Researcher: The target is the putative toxin RelE3 from Crenothrix polyspora: MPQIIYSDQSNRDLARLSEFMAKIEPTLRSRVVITIVNAIERLKIFPEIAKPSQDKKYQHMRELFIPFGAAGYAALYEYQEKTDTILIASIRHVREAGYKLNQ

The starting nanobody, numbered sequentially along its chain, is: EVKLVESGGGLVQPGGSLRLSCAASGSSERLFLMGWYRQTPGKQRDLVADIYTIGLANYGDSVKGRFTISRDNTKNTVYLQMNSLKPEDTAVYYCYGQSSNFKEYWGQGTQVTVSS

Here is the predicted structure of the unmutated complex.
């Protein structure tokens, strides 16, 4: 099964996204993180199930949609076949303008 | 059914250190979130620290900089290194876990006493 590696940016994204929801309702902090991580873990079975990103900067990556409430999150990732590794590059809420890569 | 077993509590002098451990057993289900809460008599449980499988950690304000949480995902075990202990850290420390389907698990607690 593939190994999942979270980039430094994706870890910062998870902290940012969970803290935003925790300010609305504290119990949502863990629900956000667990929902996202659980969805990402399913990539171990189906690493290429998500569509390629439609962002021209990241067409070599895939974008996994993660439902949450009325909206959801998106994870930008790459499956590296030679090392059997799934790199999680960035995570955003679907209503954000884009990923925070190259800040 | 998941069972949480704490160890490492005890009596220590101010300025000392303790290391708490908590192992999850009884199921192969991974706990996505594991951590520690503490409680003194007459008060509600307060978060000390927690950590997700991916290494994202949170700390209570009163322990930040003094306590370090870590986990071993292969052993389903969480550790709390407590340094520079103060009398105010005296409490029952409860192991906490939350599964992928958001079910919560609590340990039976271990007493930590910081006193000269």
């Amino acid at each position: 099964m593939p190994q999942i590696i979270y980039s430094d940016q994706s870890n910062r994204d998870l902290a940012r996204l969970s803290e935003f929801m925790a300010k609305i309702e504290p119990t949502l902090r863990s629900r956000v993180v667990i929902t996202i991580v659980n969805a990402i873990e399913r990539l171990k079975i189906f690493p290429e199930i998500a569509k390629p990103s439609q962002d021209k900067k990241y067409q070599h990556m895939r974008e996994l949609f993660i439902p949450f409430g009325a909206a959801g999150y998106a994870a930008l990732y790459e499956y590296q076949e030679k090392t059997d590794t799934i790199l999680i590059a960035s995570i955003r809420h679907v209503r954000e303008a884009g990923y925070k890569l190259n800040q | 059914e998941v069972k949480l077993v704490e160890s490492g509590g005890g009596l220590v002098q101010p300025g000392g250190s303790l290391r708490l451990s908590c192992a999850a057993s009884g199921s192969s289900e991974r706990l996505f979130l594991m951590g520690w809460y503490r409680q003194t008599p007459g008060k509600q449980r307060d978060l000390v620290a927690d950590i997700y499988t991916i290494g994202l950690a949170n700390y209570g304000d009163s322990v930040k900089g003094r306590f370090t949480i870590s986990r071993d995902n292969t052993k389903n075990t969480v550790y709390l290194q407590m340094n520079s202990l103060k009398p105010e850290d005296t409490a029952v420390y409860y192991c906490y876990g939350q599964s992928s389907n958001f079910k919560e698990y609590w340990g039976q607690g271990t007493q930590v006493t910081v006193s000269s």

Modeller: All structures and effects on binding described here come from computation, not experiment.

Researcher: What does L33->F + Y52->K do to the nanobody?

Modeller: It is expected to reduce affinity greatly, with no reliable pose. In the starting design, Y52 in CDR2 rests against the target's helical S30, V33 and I34, while L33 in CDR1 only grazes S30 and I34. Lysine may put a charge on a largely nonpolar patch, but the bulkier F33 could also contribute.

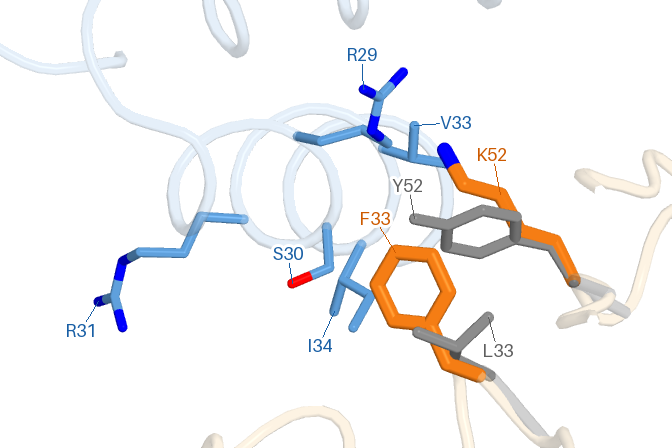
L33->F + Y52->K laid onto the earlier pose, with old side chains gray, new ones orange and target residues R29, S30, R31, V33 and I34 blue. In every panel, a dashed line is a polar contact in that particular model; the discussion ignores those that don't recur across predictions.

Researcher: And N58->T + S99->L?

Modeller: That candidate is expected to reduce affinity. Position 58 in CDR2 brushes the target's R29 before and after, adding a faint touch of E19. Position 99 in CDR3 scarcely reaches the target's I34 with either side chain. These marginal contacts don't explain the decline.

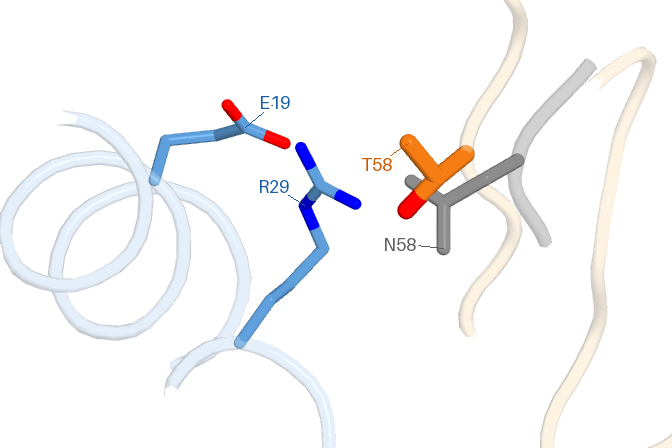
N58->T with target residues E19 and R29.

Researcher: What about I54->V + N58->G?

Modeller: Lower affinity is expected. In CDR2, valine keeps isoleucine's contacts with the target's strand residue Y6 and helical V37, while glycine loses the light touch on R29. The shorter valine may fill its space less well, though the two effects can't be separated.

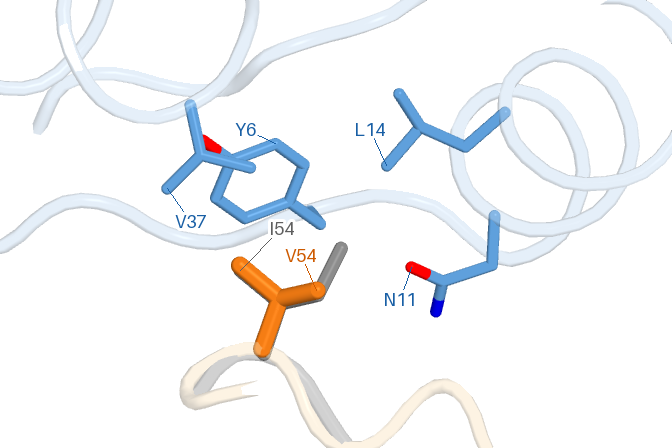
I54->V with target residues Y6, N11, L14 and V37.

Researcher: How does L33->N + F102->A fare?

Modeller: The pair is expected to reduce affinity sharply, and no dependable pose emerges. F102 in CDR3 lies against the target's R31 and I34, a surface that alanine is probably too small to cover. Making the binder's position 33 polar may add to the cost.

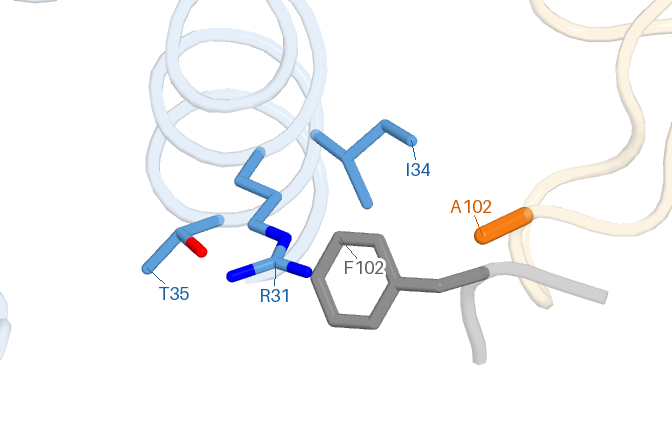
F102->A with target residues R31, I34 and T35.

Researcher: Take L56->V + Q98->V.

Modeller: A large reduction in affinity is expected, with the binder's placement uncertain. L56 in CDR2 nestles among the target's L14, A15 and V33, and Q98 in CDR3 hydrogen-bonds to S30 and contacts I34. Valine is shorter than either and has no side-chain hydrogen bonding, so reach may be lacking at both sites.

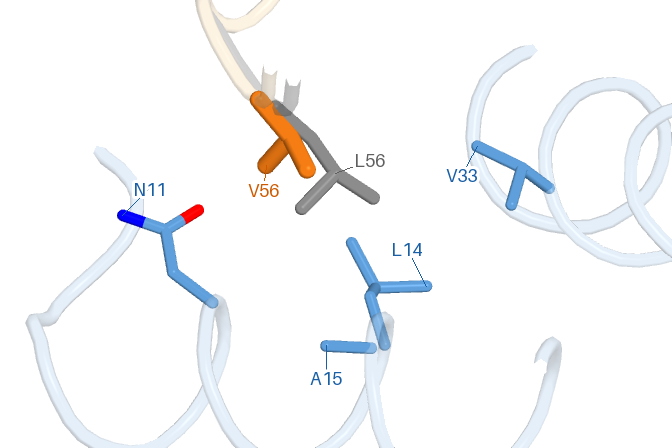
L56->V laid onto the earlier pose, with target residues N11, L14, A15 and V33.

Researcher: What happens with Y52->F + F102->S?

Modeller: It is expected to reduce affinity. F52 keeps the target's S30 and V33 but loses I34, and S102 makes no lasting contact. The binder's Q98 also leaves I34, and its F32 trades N38 for V33. Its D50 gains a salt bridge to the target's R29, against which N58 now settles, but uncovering I34 plausibly costs more.

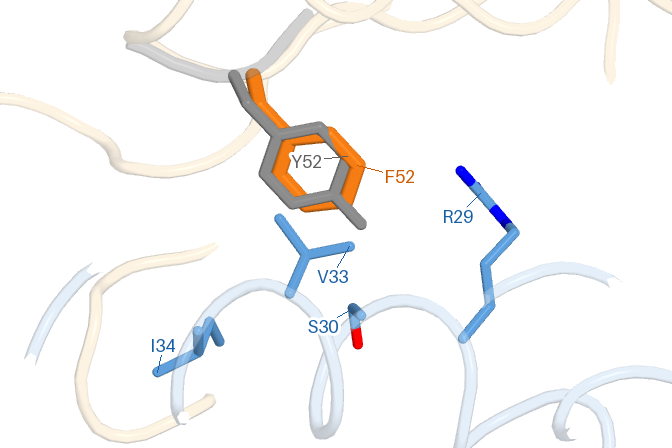
Y52->F with target residues R29, S30, V33 and I34.

Researcher: And L56->A + F102->Y?

Modeller: This candidate is expected to reduce affinity severely and has no trustworthy pose. Alanine removes most of the side chain that meets the target's L14, A15 and V33. Tyrosine keeps the ring beside R31 and I34 but adds a hydroxyl to accommodate. Either mutation could be responsible.

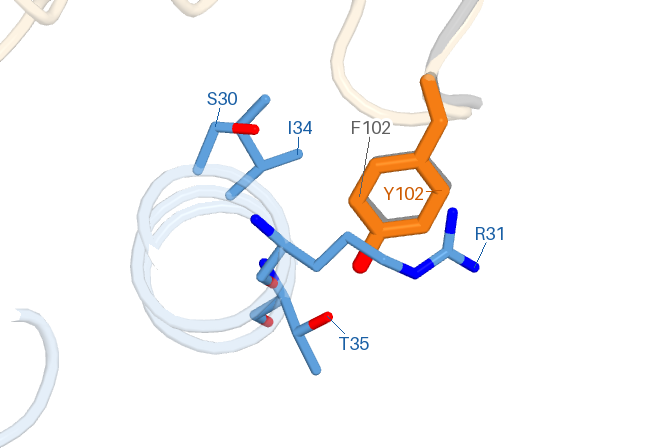
F102->Y laid onto the earlier pose, with target residues S30, R31, I34 and T35.

Researcher: What does Y52->E + S99->D give?

Modeller: Much lower affinity is expected, again without a credible pose. Both mutations put acids where the incumbent approaches the target's I34, and glutamate also removes the ring covering V33. Stripping water from carboxylates beside such nonpolar residues is generally costly.

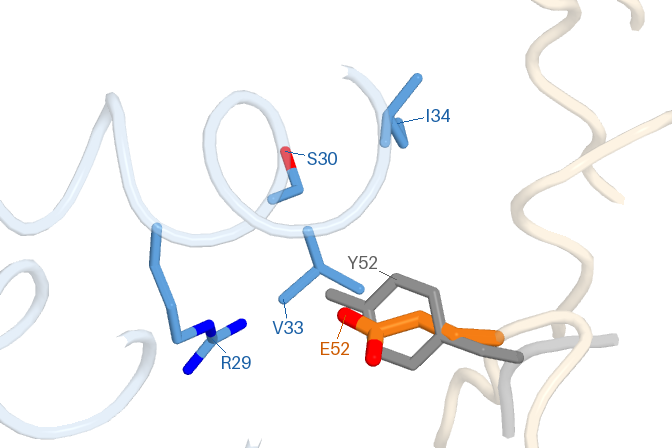
Y52->E with target residues R29, S30, V33 and I34.

Researcher: How about Y52->S + S99->L?

Modeller: It is expected to reduce affinity greatly, leaving the pose unresolved. Serine can hardly replace a ring spanning the target's S30, V33 and I34. S99->L appeared earlier in a candidate that kept its pose, which points toward position 52, although that candidate carried another mutation.

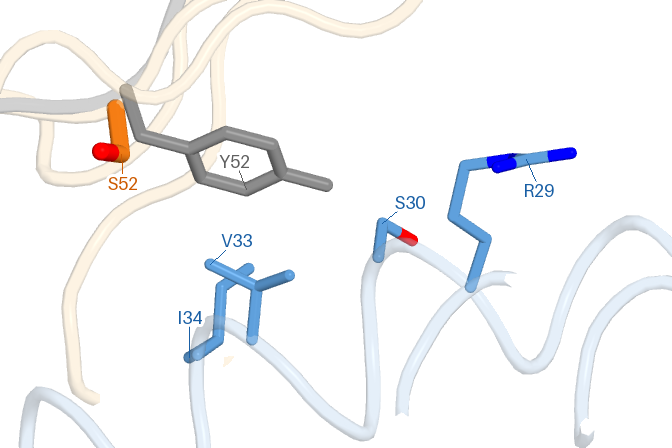
Y52->S with target residues R29, S30, V33 and I34.

Researcher: What about Y52->F + A57->T?

Modeller: This pair is expected to enhance affinity, and it becomes the incumbent. F52 retains the target's S30, V33 and I34, while position 57 in CDR2 has no steady contact before or after. The binder's D50 gains a salt bridge to the target's R29, N58 rests against that arginine, and the S100 backbone hydrogen-bonds to the target's N38. Both R29 contacts also appeared with Y52->F + F102->S, so removing the hydroxyl may favor them, though threonine could contribute to the gain.

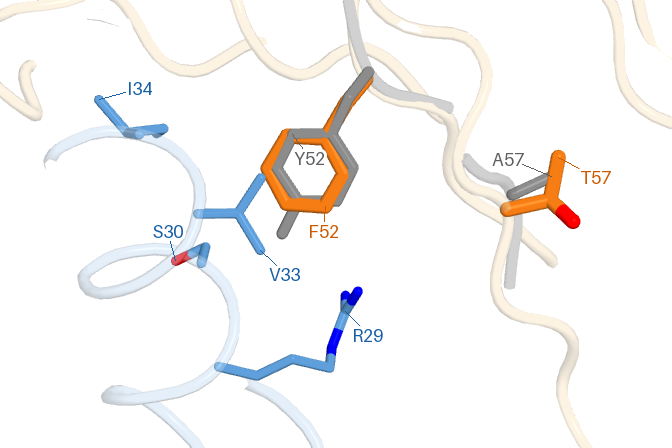
Y52->F + A57->T with target residues R29, S30, V33 and I34.

Researcher: On that background, what does F32->M + L56->D do?

Modeller: It is expected to reduce affinity. In CDR1, methionine keeps phenylalanine's contacts with the target's I34 and V37 but loses N38. D56 abandons the target's L14 and A15 for a salt bridge to R29, which the T57 backbone also hydrogen-bonds. The binder's R30 no longer sits near the target's like-charged K44. These polar gains apparently fail to repay the lost packing.

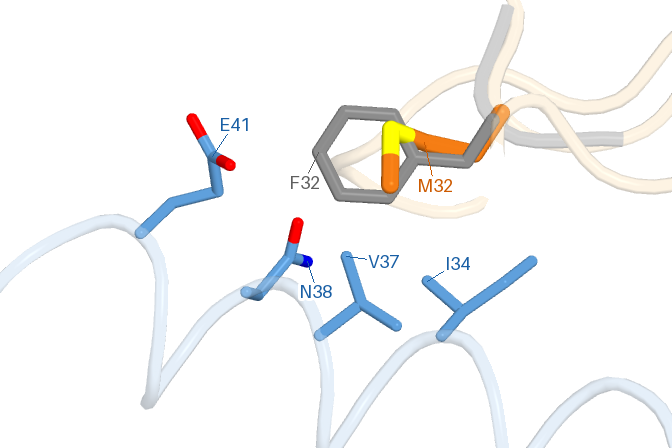
F32->M with target residues I34, V37, N38 and E41.

Researcher: And F52->W + S100->L?

Modeller: A steep fall in affinity is expected, with no reliable pose. Tryptophan may be too large for the space F52 occupies against the target's S30, V33 and I34. S100 bonds to the target's N38 through its backbone, which leucine retains, but the added bulk could displace CDR3.

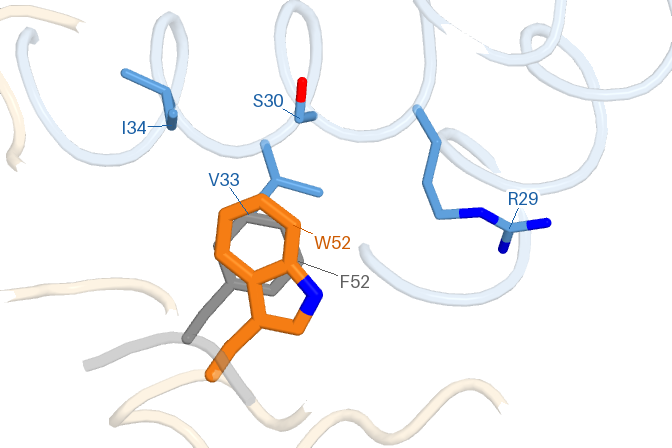
F52->W with target residues R29, S30, V33 and I34.

Researcher: How does L33->K + L56->I compare?

Modeller: It is expected to reduce affinity greatly, and the pose is uncertain. Lysine adds charge where the binder's L33 skims the target's S30. Isoleucine stays hydrophobic but branches nearer the backbone, so it may fit the target's L14 and A15 less well than leucine. Neither effect is isolated.

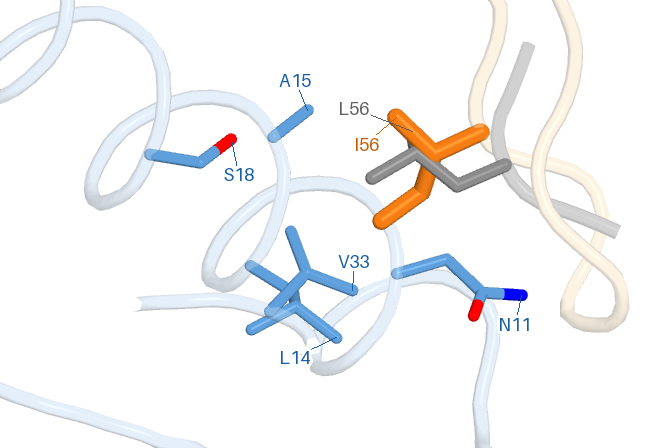
L56->I with target residues N11, L14, A15, S18 and V33.

Researcher: What of D50->S + F102->D?

Modeller: Affinity is expected to drop substantially, with no convincing pose. Serine removes the CDR2 charge that pairs with the target's R29, and aspartate replaces the ring beside I34. The target's nearby R31 might seem to invite an acid, but any such attraction doesn't rescue this candidate.

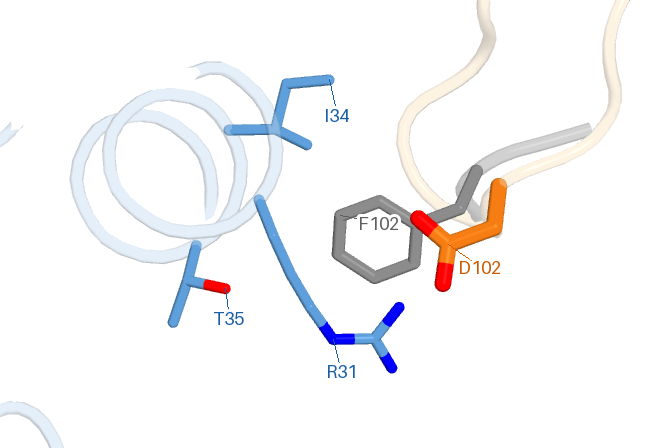
F102->D laid onto the earlier pose, with target residues R31, I34 and T35.

Researcher: Consider I54->Y + N58->D.

Modeller: That is expected to reduce affinity greatly. Y54 keeps the target's Y6 and V37 and adds L14, D58 stays against the target's R29 and adds a salt bridge, and the binder's F32 reaches E41. These contacts don't explain the result, and show that a longer contact list need not mean a better predicted fit.

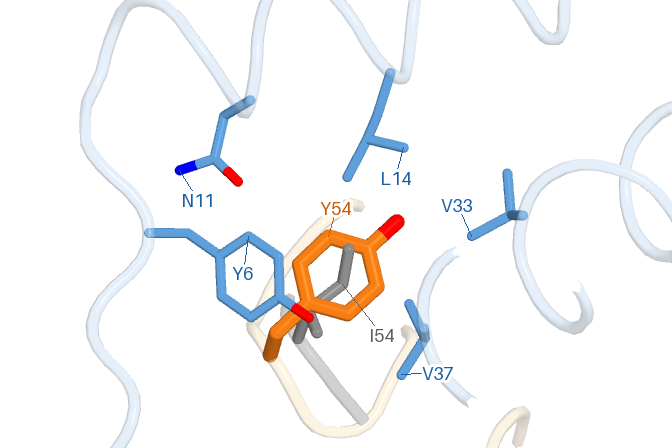
I54->Y with target residues Y6, N11, L14, V33 and V37.

Researcher: What does F32->R + Q98->I do?

Modeller: It is expected to enhance affinity and replaces the incumbent. R32 still lies along the target's I34 and V37, and now hydrogen-bonds to N38, which phenylalanine merely touched. Arginine's hydrocarbon stem and polar tip plausibly suit this mixed surface. I98 gives up the hydrogen bond to the target's S30 but meets I34 with a wholly nonpolar side chain. The binder's R30 loses both a salt bridge to the target's E41 and its unfavorable closeness to K44. The credit belongs to the pair.

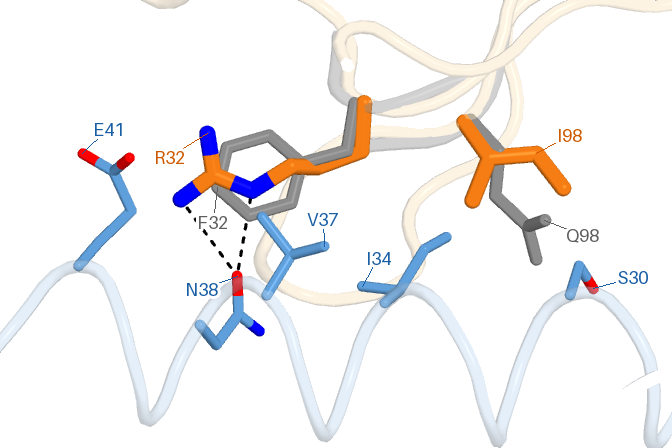
F32->R + Q98->I with target residues S30, I34, V37, N38 and E41.

Researcher: And R30->P + N58->G?

Modeller: Enhanced affinity is expected, so these mutations are carried forward. Position 30 in CDR1 has no steady contact as either residue, and G58 only grazes the target's R29, where asparagine packed. The binder's F52 now reaches R29, and L56 gains contact with the target's L14. Proline may stiffen CDR1, or glycine may let CDR2 settle. N58->G also appeared in a poorer candidate alongside I54->V, so it isn't a benefit to assume everywhere.

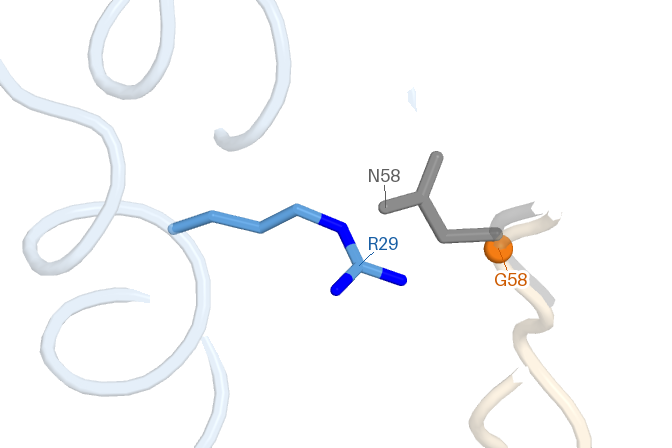
N58->G with target residue R29.

Researcher: Which design is best overall?

Modeller: The one carrying R30->P + F32->R + Y52->F + A57->T + N58->G + Q98->I. Its modelled interface is confident, and it is expected to enhance affinity greatly over the start. Its sequence is: EVKLVESGGGLVQPGGSLRLSCAASGSSEPLRLMGWYRQTPGKQRDLVADIFTIGLTGYGDSVKGRFTISRDNTKNTVYLQMNSLKPEDTAVYYCYGISSNFKEYWGQGTQVTVSS

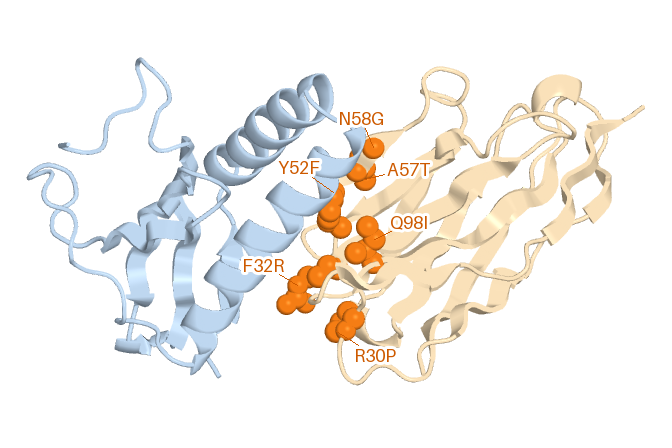
The whole final complex, with the target pale blue, the binder pale orange and side chains that differ from the start as orange spheres.

Researcher: What does this target want from a binder?

Modeller: The predictions favor a well-fitted hydrophobic cover over the target's helical V33, I34 and V37, extending to Y6, L14 and A15. On the binder, that means phenylalanine at 52 across V33 and I34, isoleucine at 98 and phenylalanine at 102 against I34, isoleucine at 54 against Y6, L14 and V37, and leucine at 56 against L14 and A15.

Polar partners are favored around that core: the binder's D50 for the target's R29, and its R32 and S100 backbone for the target's N38.

The predictions argue against small or charged residues at binder positions 52, 56 and 102, against tryptophan at 52, and against trading nonpolar packing for a salt bridge. Every candidate that replaces the binder's L33, I54, L56 or F102 fares worse, even with similar side chains. Since all mutations come in pairs, these preferences remain inferences about individual positions.